# Reshaping a nanobody against a PaaI family thioesterase

How do you cover a greasy patch of protein without stranding the polar groups around it? This site on a PaaI family thioesterase from Amycolatopsis poses that problem. A helix displays aliphatic side chains and a tryptophan beside an aspartate, while the flanking strands expose backbone groups that need hydrogen bonds from either water or a binder.

Target sequence: MKSVEPGVATLSLPARPEFFRPGDVLQGGCAMTLADVTCWIAILSALGPEEPAVTVNMTTAFLGAARSDLTCESSLTRTGRRTIYGTATVTDDAGRQVSHHTLTYLRPGRQPSTQPGSPERAE

Starting nanobody: QLQLVESGGGLVQAGGSLRLSCTASGSSYDMGWFRQGPGKEREFVAYIMWSNGATYYADSVKGRFTISRDNAKNTLYLQMNSLKSEDTAVYYCAALKDDGGKKKAVWGKGTRVTVSS

A model of the two together, with the target as the first chain:
Amino acid sequence: MKSVEPGVATLSLPARPEFFRPGDVLQGGCAMTLADVTCWIAILSALGPEEPAVTVNMTTAFLGAARSDLTCESSLTRTGRRTIYGTATVTDDAGRQVSHHTLTYLRPGRQPSTQPGSPERAE
Amino acid sequence: QLQLVESGGGLVQAGGSLRLSCTASGSSYDMGWFRQGPGKEREFVAYIMWSNGATYYADSVKGRFTISRDNAKNTLYLQMNSLKSEDTAVYYCAALKDDGGKKKAVWGKGTRVTVSS
């Protein structure tokens, strides 16, 4: 039930041997990408599958080694007219926290029609 | 214009397997599967990254479904094993564009999967 509720998403990243190579796969970037994707899917679940969003900030605390399958749960803390703020927590298969993330997205809204002289929206 | 064409849906017995395909008219997109069951909202199933091939799954399908992609054919697959009645849904392919933080999704028209007991 918790995997797909409006404003909450849970994704798993299975550990794979090719992801444990030096310098790469289960490094911090993998956790950050999982968090961004999970939070984006939470946005789609809450606001609809065609909701545009722009990631404008992510803050990451790396709290433990990533040595197993990872699970990320993200929830939207606030959905405003212009901004969306969410959090994501990445855990290993024993439930230990691997990382924690805060994310801010901008809601640009509908793009204006292409029209000569029309100003571009600032959001 | 990016276009997505799903195929492979059908009727299958519980415990059975089915493989969905989605052919994209272009590349350089993360891709995923979503589904919408009767009377339910559209929910995430699986996602694969373009850049490194990393795969992500909803908890409800973890261990049963496998997402993969053939980059030469621009084709996304979803191998569905150990199917349950709860997996009955219209399955949608999605191409997910992240351009400098701008996130957009393009959706296919869906393919129906019915799991009978």
């Amino acid at each position: 039930m918790k995997s797909v509720e409006p404003g909450v998403a849970t994704l798993s990243l299975p550990a794979r041997p090719e992801f444990f190579r030096p310098g790469d796969v289960l490094q911090g970037g993998c956790a950050m990408t999982l968090a961004d994707v999970t939070c984006w899917i939470a946005i789609l679940s809450a606001l609809g599958p065609e909701e545009p969003a722009v990631t404008v900030n992510m803050t990451t605390a790396f709290l433990g080694a990533a040595r197993s399958d990872l699970t990320c749960e993200s929830s939207l803390t606030r959905t405003g007219r212009r901004t969306i703020y969410g959090t994501a927590t990445v855990t290993d298969d024993a439930g230990r926290q691997v990382s924690h993330h805060t994310l801010t997205y901008l809601r640009p809204g509908r793009q204006p029609s292409t029209q000569p002289g029309s100003p571009e929206r600032a959001e | 214009q990016l276009q997505l064409v799903e195929s492979g849906g059908g009727l299958v017995q519980a415990g059975g397997s089915l493989r969905l395909s989605c052919t994209a008219s272009g590349s350089s997109y993360d891709m995923g599967w979503f589904r919408q069951g009767p009377g339910k909202e559209r929910e995430f199933v699986a996602y694969i990254m373009w850049s490194n091939g990393a795969t992500y799954y909803a908890d409800s399908v973890k261990g049963r479904f496998t997402i993969s992609r053939d980059n030469a054919k621009n084709t996304l697959y979803l191998q569905m094993n150990s199917l349950k009645s709860e997996d009955t849904a219209v399955y949608y392919c999605a191409a997910l564009k992240d351009d400098g933080g701008k996130k957009k999704a393009v959706w296919g028209k869906g393919t129906r999967v019915t799991v009978s007991s």

All structures here are predictions, and every verdict on binding is computed from them rather than measured. Numbering runs sequentially along each chain, without an antibody scheme. Each step makes replacements in the nanobody and is compared with the baseline, the best design so far.

## Step 1: Y56R and K103G

What happens when a tyrosine just past CDR2 becomes arginine and a CDR3 lysine becomes glycine?

Result: A large predicted loss. In the baseline, Y56 rests against target L11, L13 and L34, while K103 forms a salt bridge with target D36 and lies against target W40. Arginine brings charge to a greasy patch and glycine removes a side chain, so either could explain why the variant finds no reliable pose.

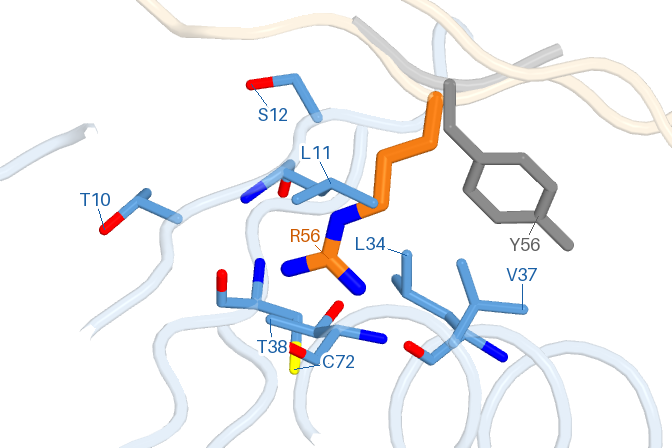
Y56R, with the variant laid onto the earlier pose near target L11, L34 and V37; the old side chain is gray, the new one orange and target residues blue. Only one of the repeated predictions is pictured each time, with dashes for its possible hydrogen bonds; the text counts only contacts that most of the models share.

## Step 2: K103M

Can methionine stand in for that lysine?

Result: This single replacement is predicted to bind far worse. Methionine is similarly long and flexible, but cannot reproduce the salt bridge to target D36 or the hydrogen bond to target T55. No dependable pose emerges, suggesting that lysine's charged tip matters.

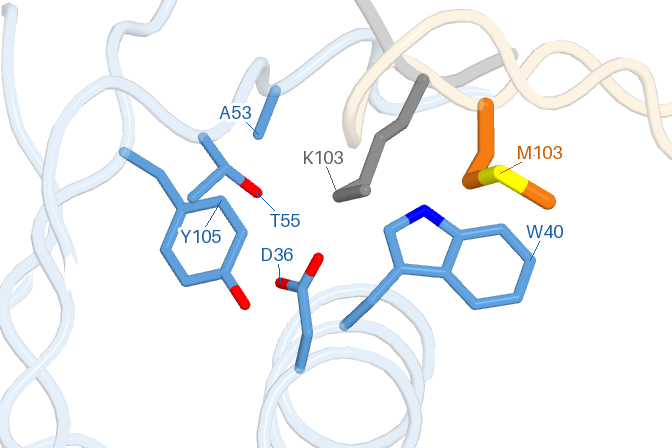
K103M beside target D36, W40, A53, T55 and Y105.

## Step 3: K97Y and K102S

What about replacing two other CDR3 lysines?

Result: The pair is predicted to be tolerated, with no real change, and the baseline stays. K97 only grazes target W40, and Y97 makes no lasting contact. S102 brushes target V54, where K102 rests more fully, and K103 loses touch with target Y105. Neither replaced lysine appears essential.

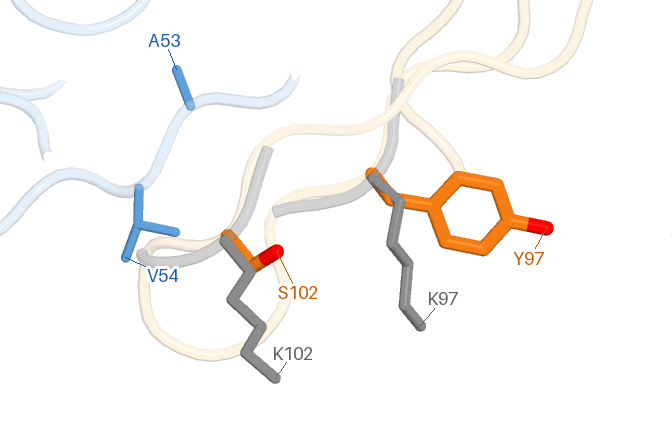
K102S and K97Y, with target A53 and V54.

## Step 4: T55N and L96P

How does the design fare with asparagine in CDR2 and proline at the base of CDR3?

Result: It is disfavored by the calculation. Binder T55 skims the target around P14, and L96 leans on target W40. Proline could cost that contact or distort the loop, but the variant's placement is uncertain and neither replacement is tested alone.

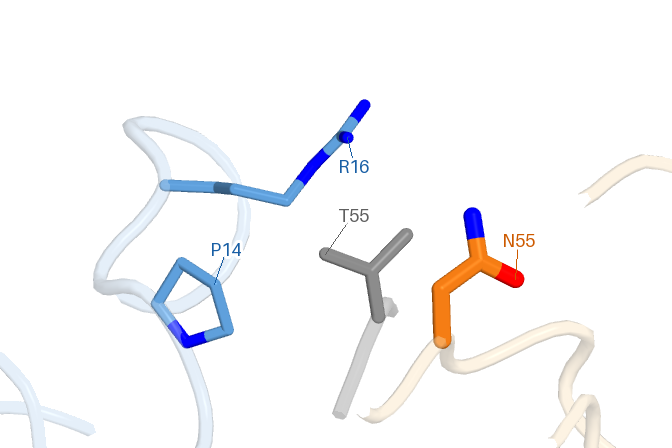
Binder T55N near target P14 and R16.

## Step 5: K97L and K104I

What if two CDR3 lysines become branched hydrocarbons?

Result: A predicted gain, and both replacements enter the baseline. Both positions barely reach target W40 before and after, and K103 loses its contact with target Y105. The contacts do not explain the improvement.

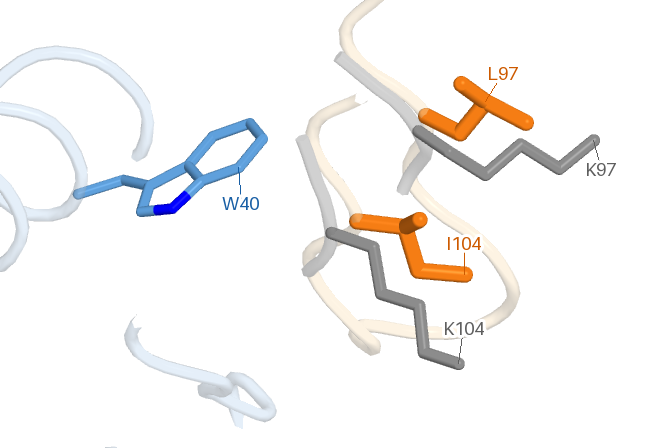
K104I and K97L near target W40.

## Step 6: T55L and L96I

How do leucine at 55 and isoleucine at 96 compare with the baseline?

Result: They are predicted to be advantageous and are carried forward. L55 stays peripheral, while I96 keeps the contact with target W40, now joined by binder A105. Binder D98 no longer sits close to the like-charged target D36. Better packing and less repulsion may outweigh K103's lost packing with target A53 and lost hydrogen bond to target T55.

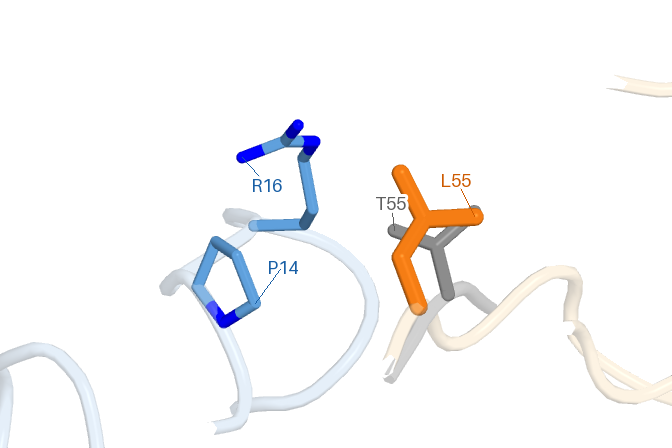
Binder T55L near target P14 and R16.

## Step 7: Y47F and Y56V

Can the tyrosines flanking CDR2 give way to phenylalanine and valine?

Result: The variant is predicted to bind far worse. F47 still meets target V37, but V56 reaches only target L11, whereas Y56 also covers L13, L34 and V37. The smaller side chain at 56 is the likelier cause, despite a new contact between binder M49 and target L34.

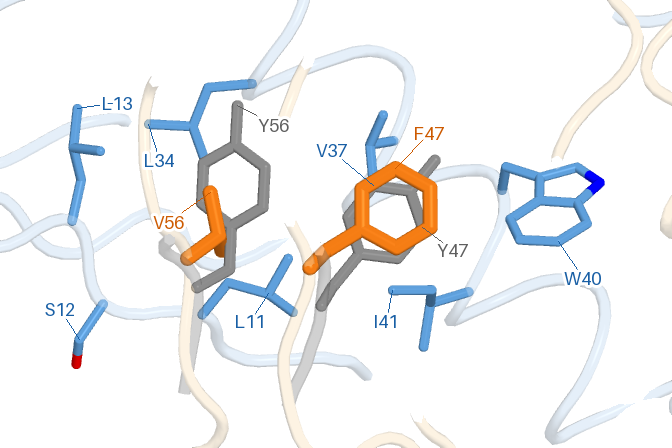
Y56V and Y47F among target L11, L13, L34 and V37.

## Step 8: M49L and L55T

What comes of putting leucine at 49 in CDR2 and returning 55 to threonine?

Result: The calculation favors the pair, which becomes the baseline. L49 sits against target T33 as methionine does, and position 55 remains at the fringe. With the contacts unchanged, the reason is unclear.

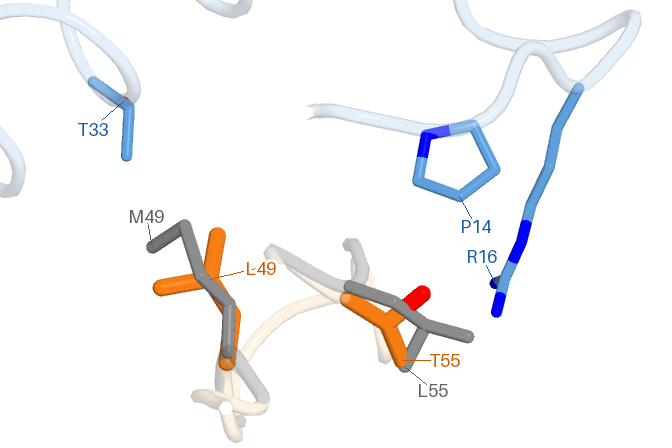
L55T and M49L, with target P14, R16 and T33.

## Step 9: Y47V and A54F

What if an aromatic ring leaves position 47 and another appears at 54?

Result: This is predicted to be severely damaging. In the baseline, Y47 covers target V37 and A54 nestles against target F19. Valine may leave a gap and phenylalanine may crowd its neighbors, though there is no trustworthy pose to check either idea.

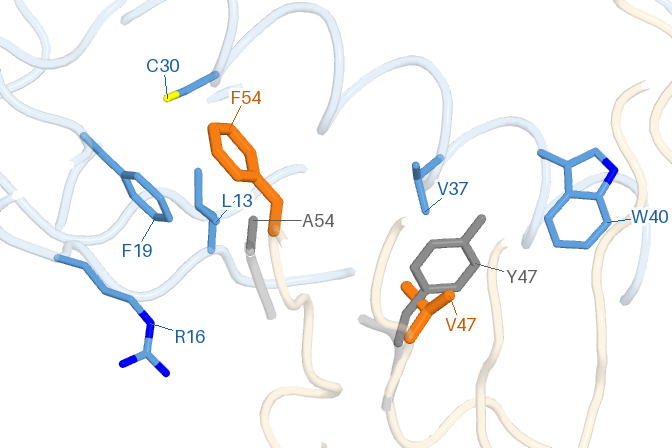
A54F and Y47V, with target L13, R16, F19, V37 and W40.

## Step 10: S28G

Does it matter if a CDR1 serine becomes glycine?

Result: The design is predicted to bind worse. Neither residue touches the target consistently, so the contacts offer no explanation. Extra loop flexibility is one possibility.

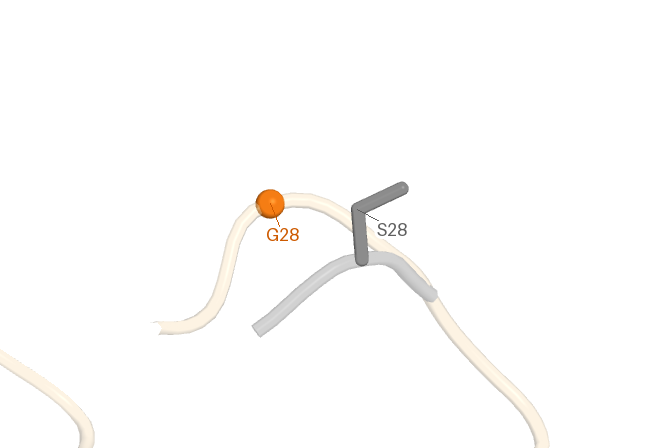
S28G, with no target residue close enough to draw.

## Step 11: L49Q and I104M

How do glutamine in CDR2 and methionine in CDR3 fare together?

Result: They bring a large predicted loss. Q49 retains little of leucine's contact with target T33. M104 and K102 gain packing against target P52, but Y56 leaves target V37 and G101 loses its backbone hydrogen bond to target T55. The added contacts at the rim apparently cannot compensate.

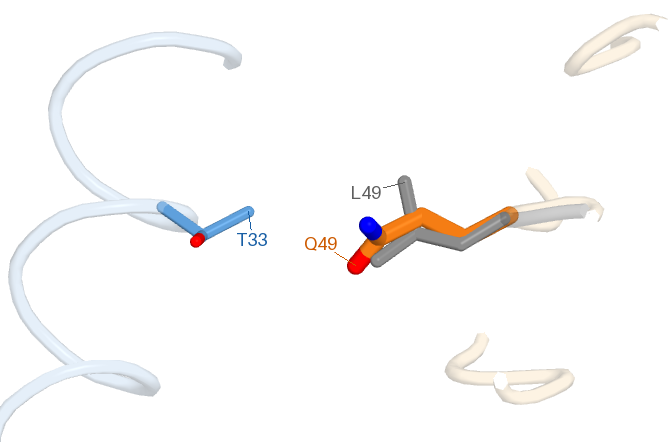
L49Q beside target T33.

## Step 12: G53T and K102N

What follows from threonine in the CDR2 turn and asparagine at 102?

Result: The pair is disfavored by the calculation. The backbone hydrogen bond from G53 to target R16 gives way to glancing contacts, while N102 still meets target V54. Y56 also loses target L11 and V37, and binder A105 loses target W40. The turn may need glycine's backbone freedom, though that replacement is not isolated.

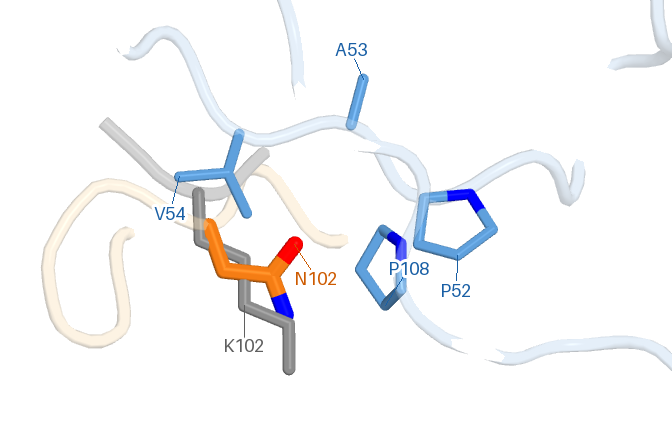
K102N near target P52, A53, V54 and P108.

## Step 13: G53W and A105W

What happens when two tiny residues become tryptophans?

Result: Predicted binding is far worse. W53 keeps the backbone bond to target R16, and W105 reaches target L44 as well as W40. However, L49 leaves target T33, and hydrogen bonds from D59 to target S12 and from G101 to target T55 disappear. The added bulk may lever the surfaces out of register.

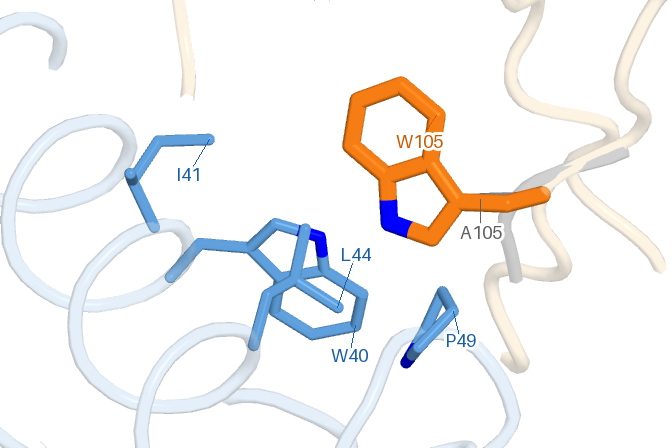
A105W beside target W40, I41, L44 and P49.

## Step 14: L49R and K102R

How does arginine do at both 49 and 102?

Result: A predicted loss. R49 keeps its contact with target T33 and adds a hydrogen bond, and R102 stays against target V54. Yet Y56 slips off target L11 and V37, which may cost more than the new bond returns.

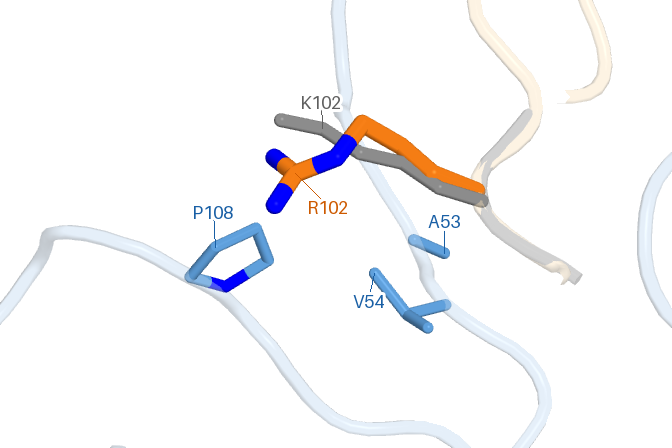
K102R near target A53, V54 and P108.

## Step 15: Y56T and K103F

What is the effect of threonine at 56 with phenylalanine at 103?

Result: The calculation strongly disfavors it, and cannot place the nanobody with confidence. Threonine is probably too short to span the four hydrophobic target residues under Y56, and phenylalanine has no charge to offer target D36.

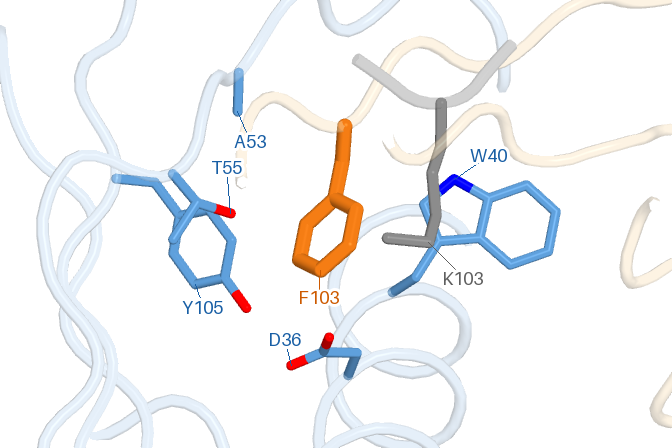
K103F beside target D36, W40, A53, T55 and Y105.

## Step 16: T55E

What does a negative charge at binder position 55 do?

Result: The design is predicted to bind better, and E55 joins the baseline. Like threonine, it only skims target S12, L13 and P14. Attraction to target R16 is a tempting explanation, but the light contact with that arginine disappears and no salt bridge forms. Any electrostatic benefit is conjecture.

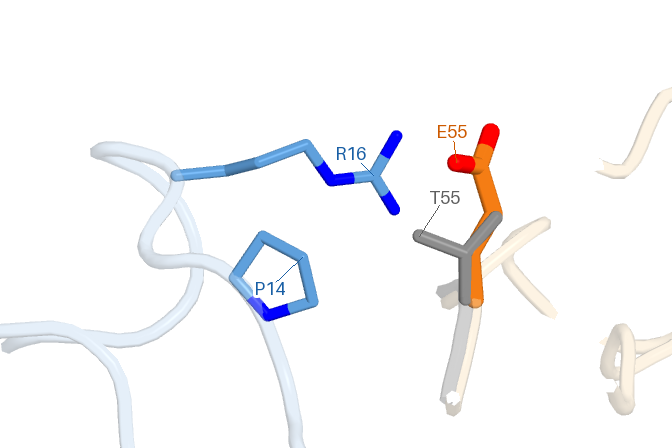
Binder T55E near target P14 and R16.

## Step 17: E55M and K103A

What if that glutamate becomes methionine while K103 becomes alanine?

Result: The change is predicted to be highly damaging, and no convincing pose remains. Alanine cannot pair with target D36 and offers little surface to target W40. Giving up E55 may contribute, but the outcome echoes K103M.

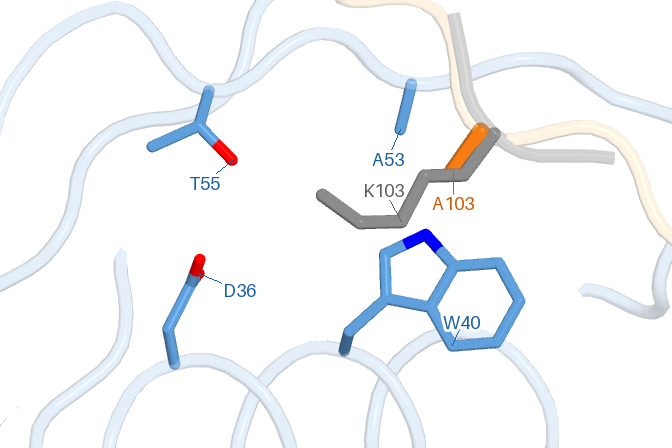
K103A beside target D36, W40, A53 and T55.

## Step 18: L49S and N52G

How does CDR2 fare with two smaller residues?

Result: It makes for a predicted loss. G52 preserves the backbone hydrogen bond to target R16, but S49 no longer holds target T33. A54 also loses target F19 and Y56 loses target V37, suggesting looser packing across the loop.

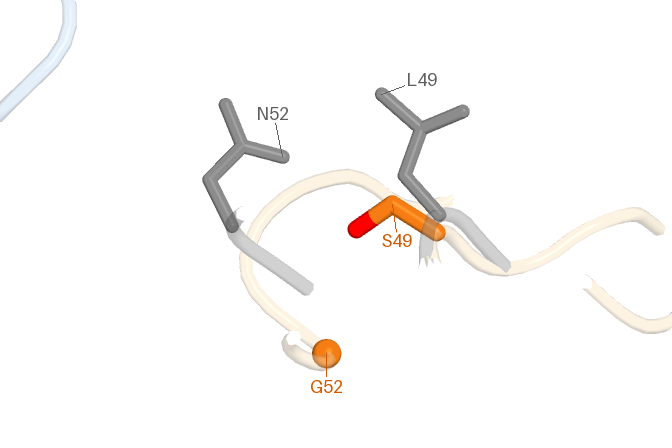
N52G and L49S, with the old binder laid onto the new pose and no target residue close enough to draw.

## Step 19: Y47W and K103I

What about a larger ring at 47 and isoleucine at 103?

Result: The variant is predicted to bind far worse. W47 keeps the contact with target V37, although Y56 loses it. I103 lies against target W40, A53 and V54, but lacks the salt bridge to D36 and the backbone bond to A53. Hydrophobic contact seems a poor substitute here.

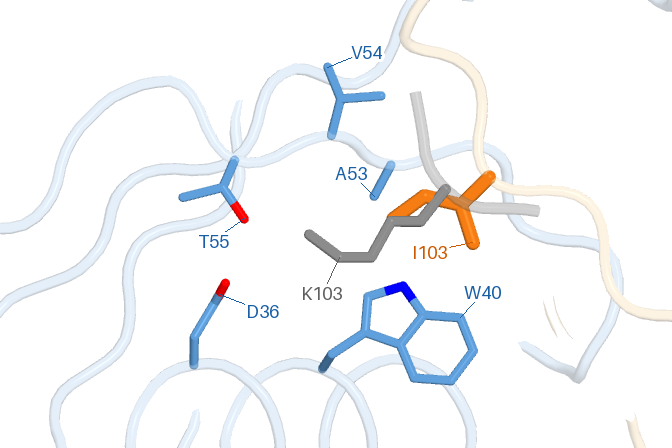
K103I among target D36, W40, A53, V54 and T55.

## The final design: M49L, T55E, L96I, K97L and K104I

The best design comes from step 16. It has a confidently modelled interface and is predicted to bind far better than the start.

Final nanobody: QLQLVESGGGLVQAGGSLRLSCTASGSSYDMGWFRQGPGKEREFVAYILWSNGAEYYADSVKGRFTISRDNAKNTLYLQMNSLKSEDTAVYYCAAILDDGGKKIAVWGKGTRVTVSS

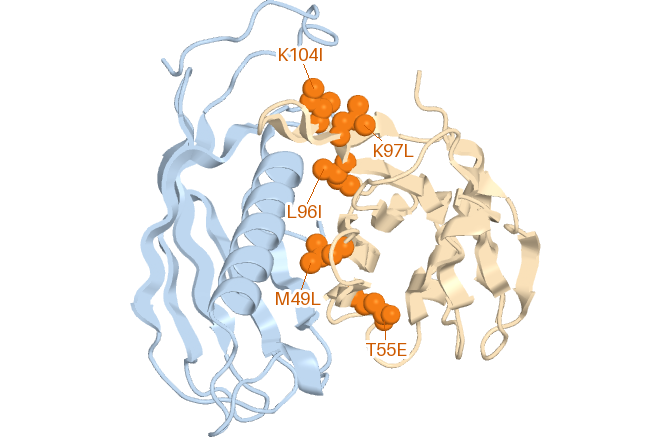
The final complex, with the target pale blue, the binder pale orange and side chains that differ from the start as orange spheres.

## What this target wants

The predictions favor lysine at binder position 103, with its charge on target D36, its hydrocarbon stem on W40 and its backbone bonded to A53. Every variant lacking it suffers a large predicted loss. They also favor tyrosine at 56, spanning target L11, L13, L34 and V37, although that evidence comes from paired replacements.

Around these, the favored design uses aromatic framework residues F34, F44 and Y47 to cover the target helix, and compact hydrophobic residues elsewhere: L49 on target T33, A54 on target F19, I96 and A105 on target W40, and I104 on target P52. Hydrogen bonds to target S12, R16 and P49 secure the edges, and glutamate is favored at the lightly engaged binder position 55.

The calculations argue against removing the charge at 103, shrinking 56, putting polar residues at 49 or adding bulk at 53, 54 and 105, though only the first is tested alone. Glycine at 28 is also disfavored. In these models, a new contact rarely pays if it comes with losses across the existing interface.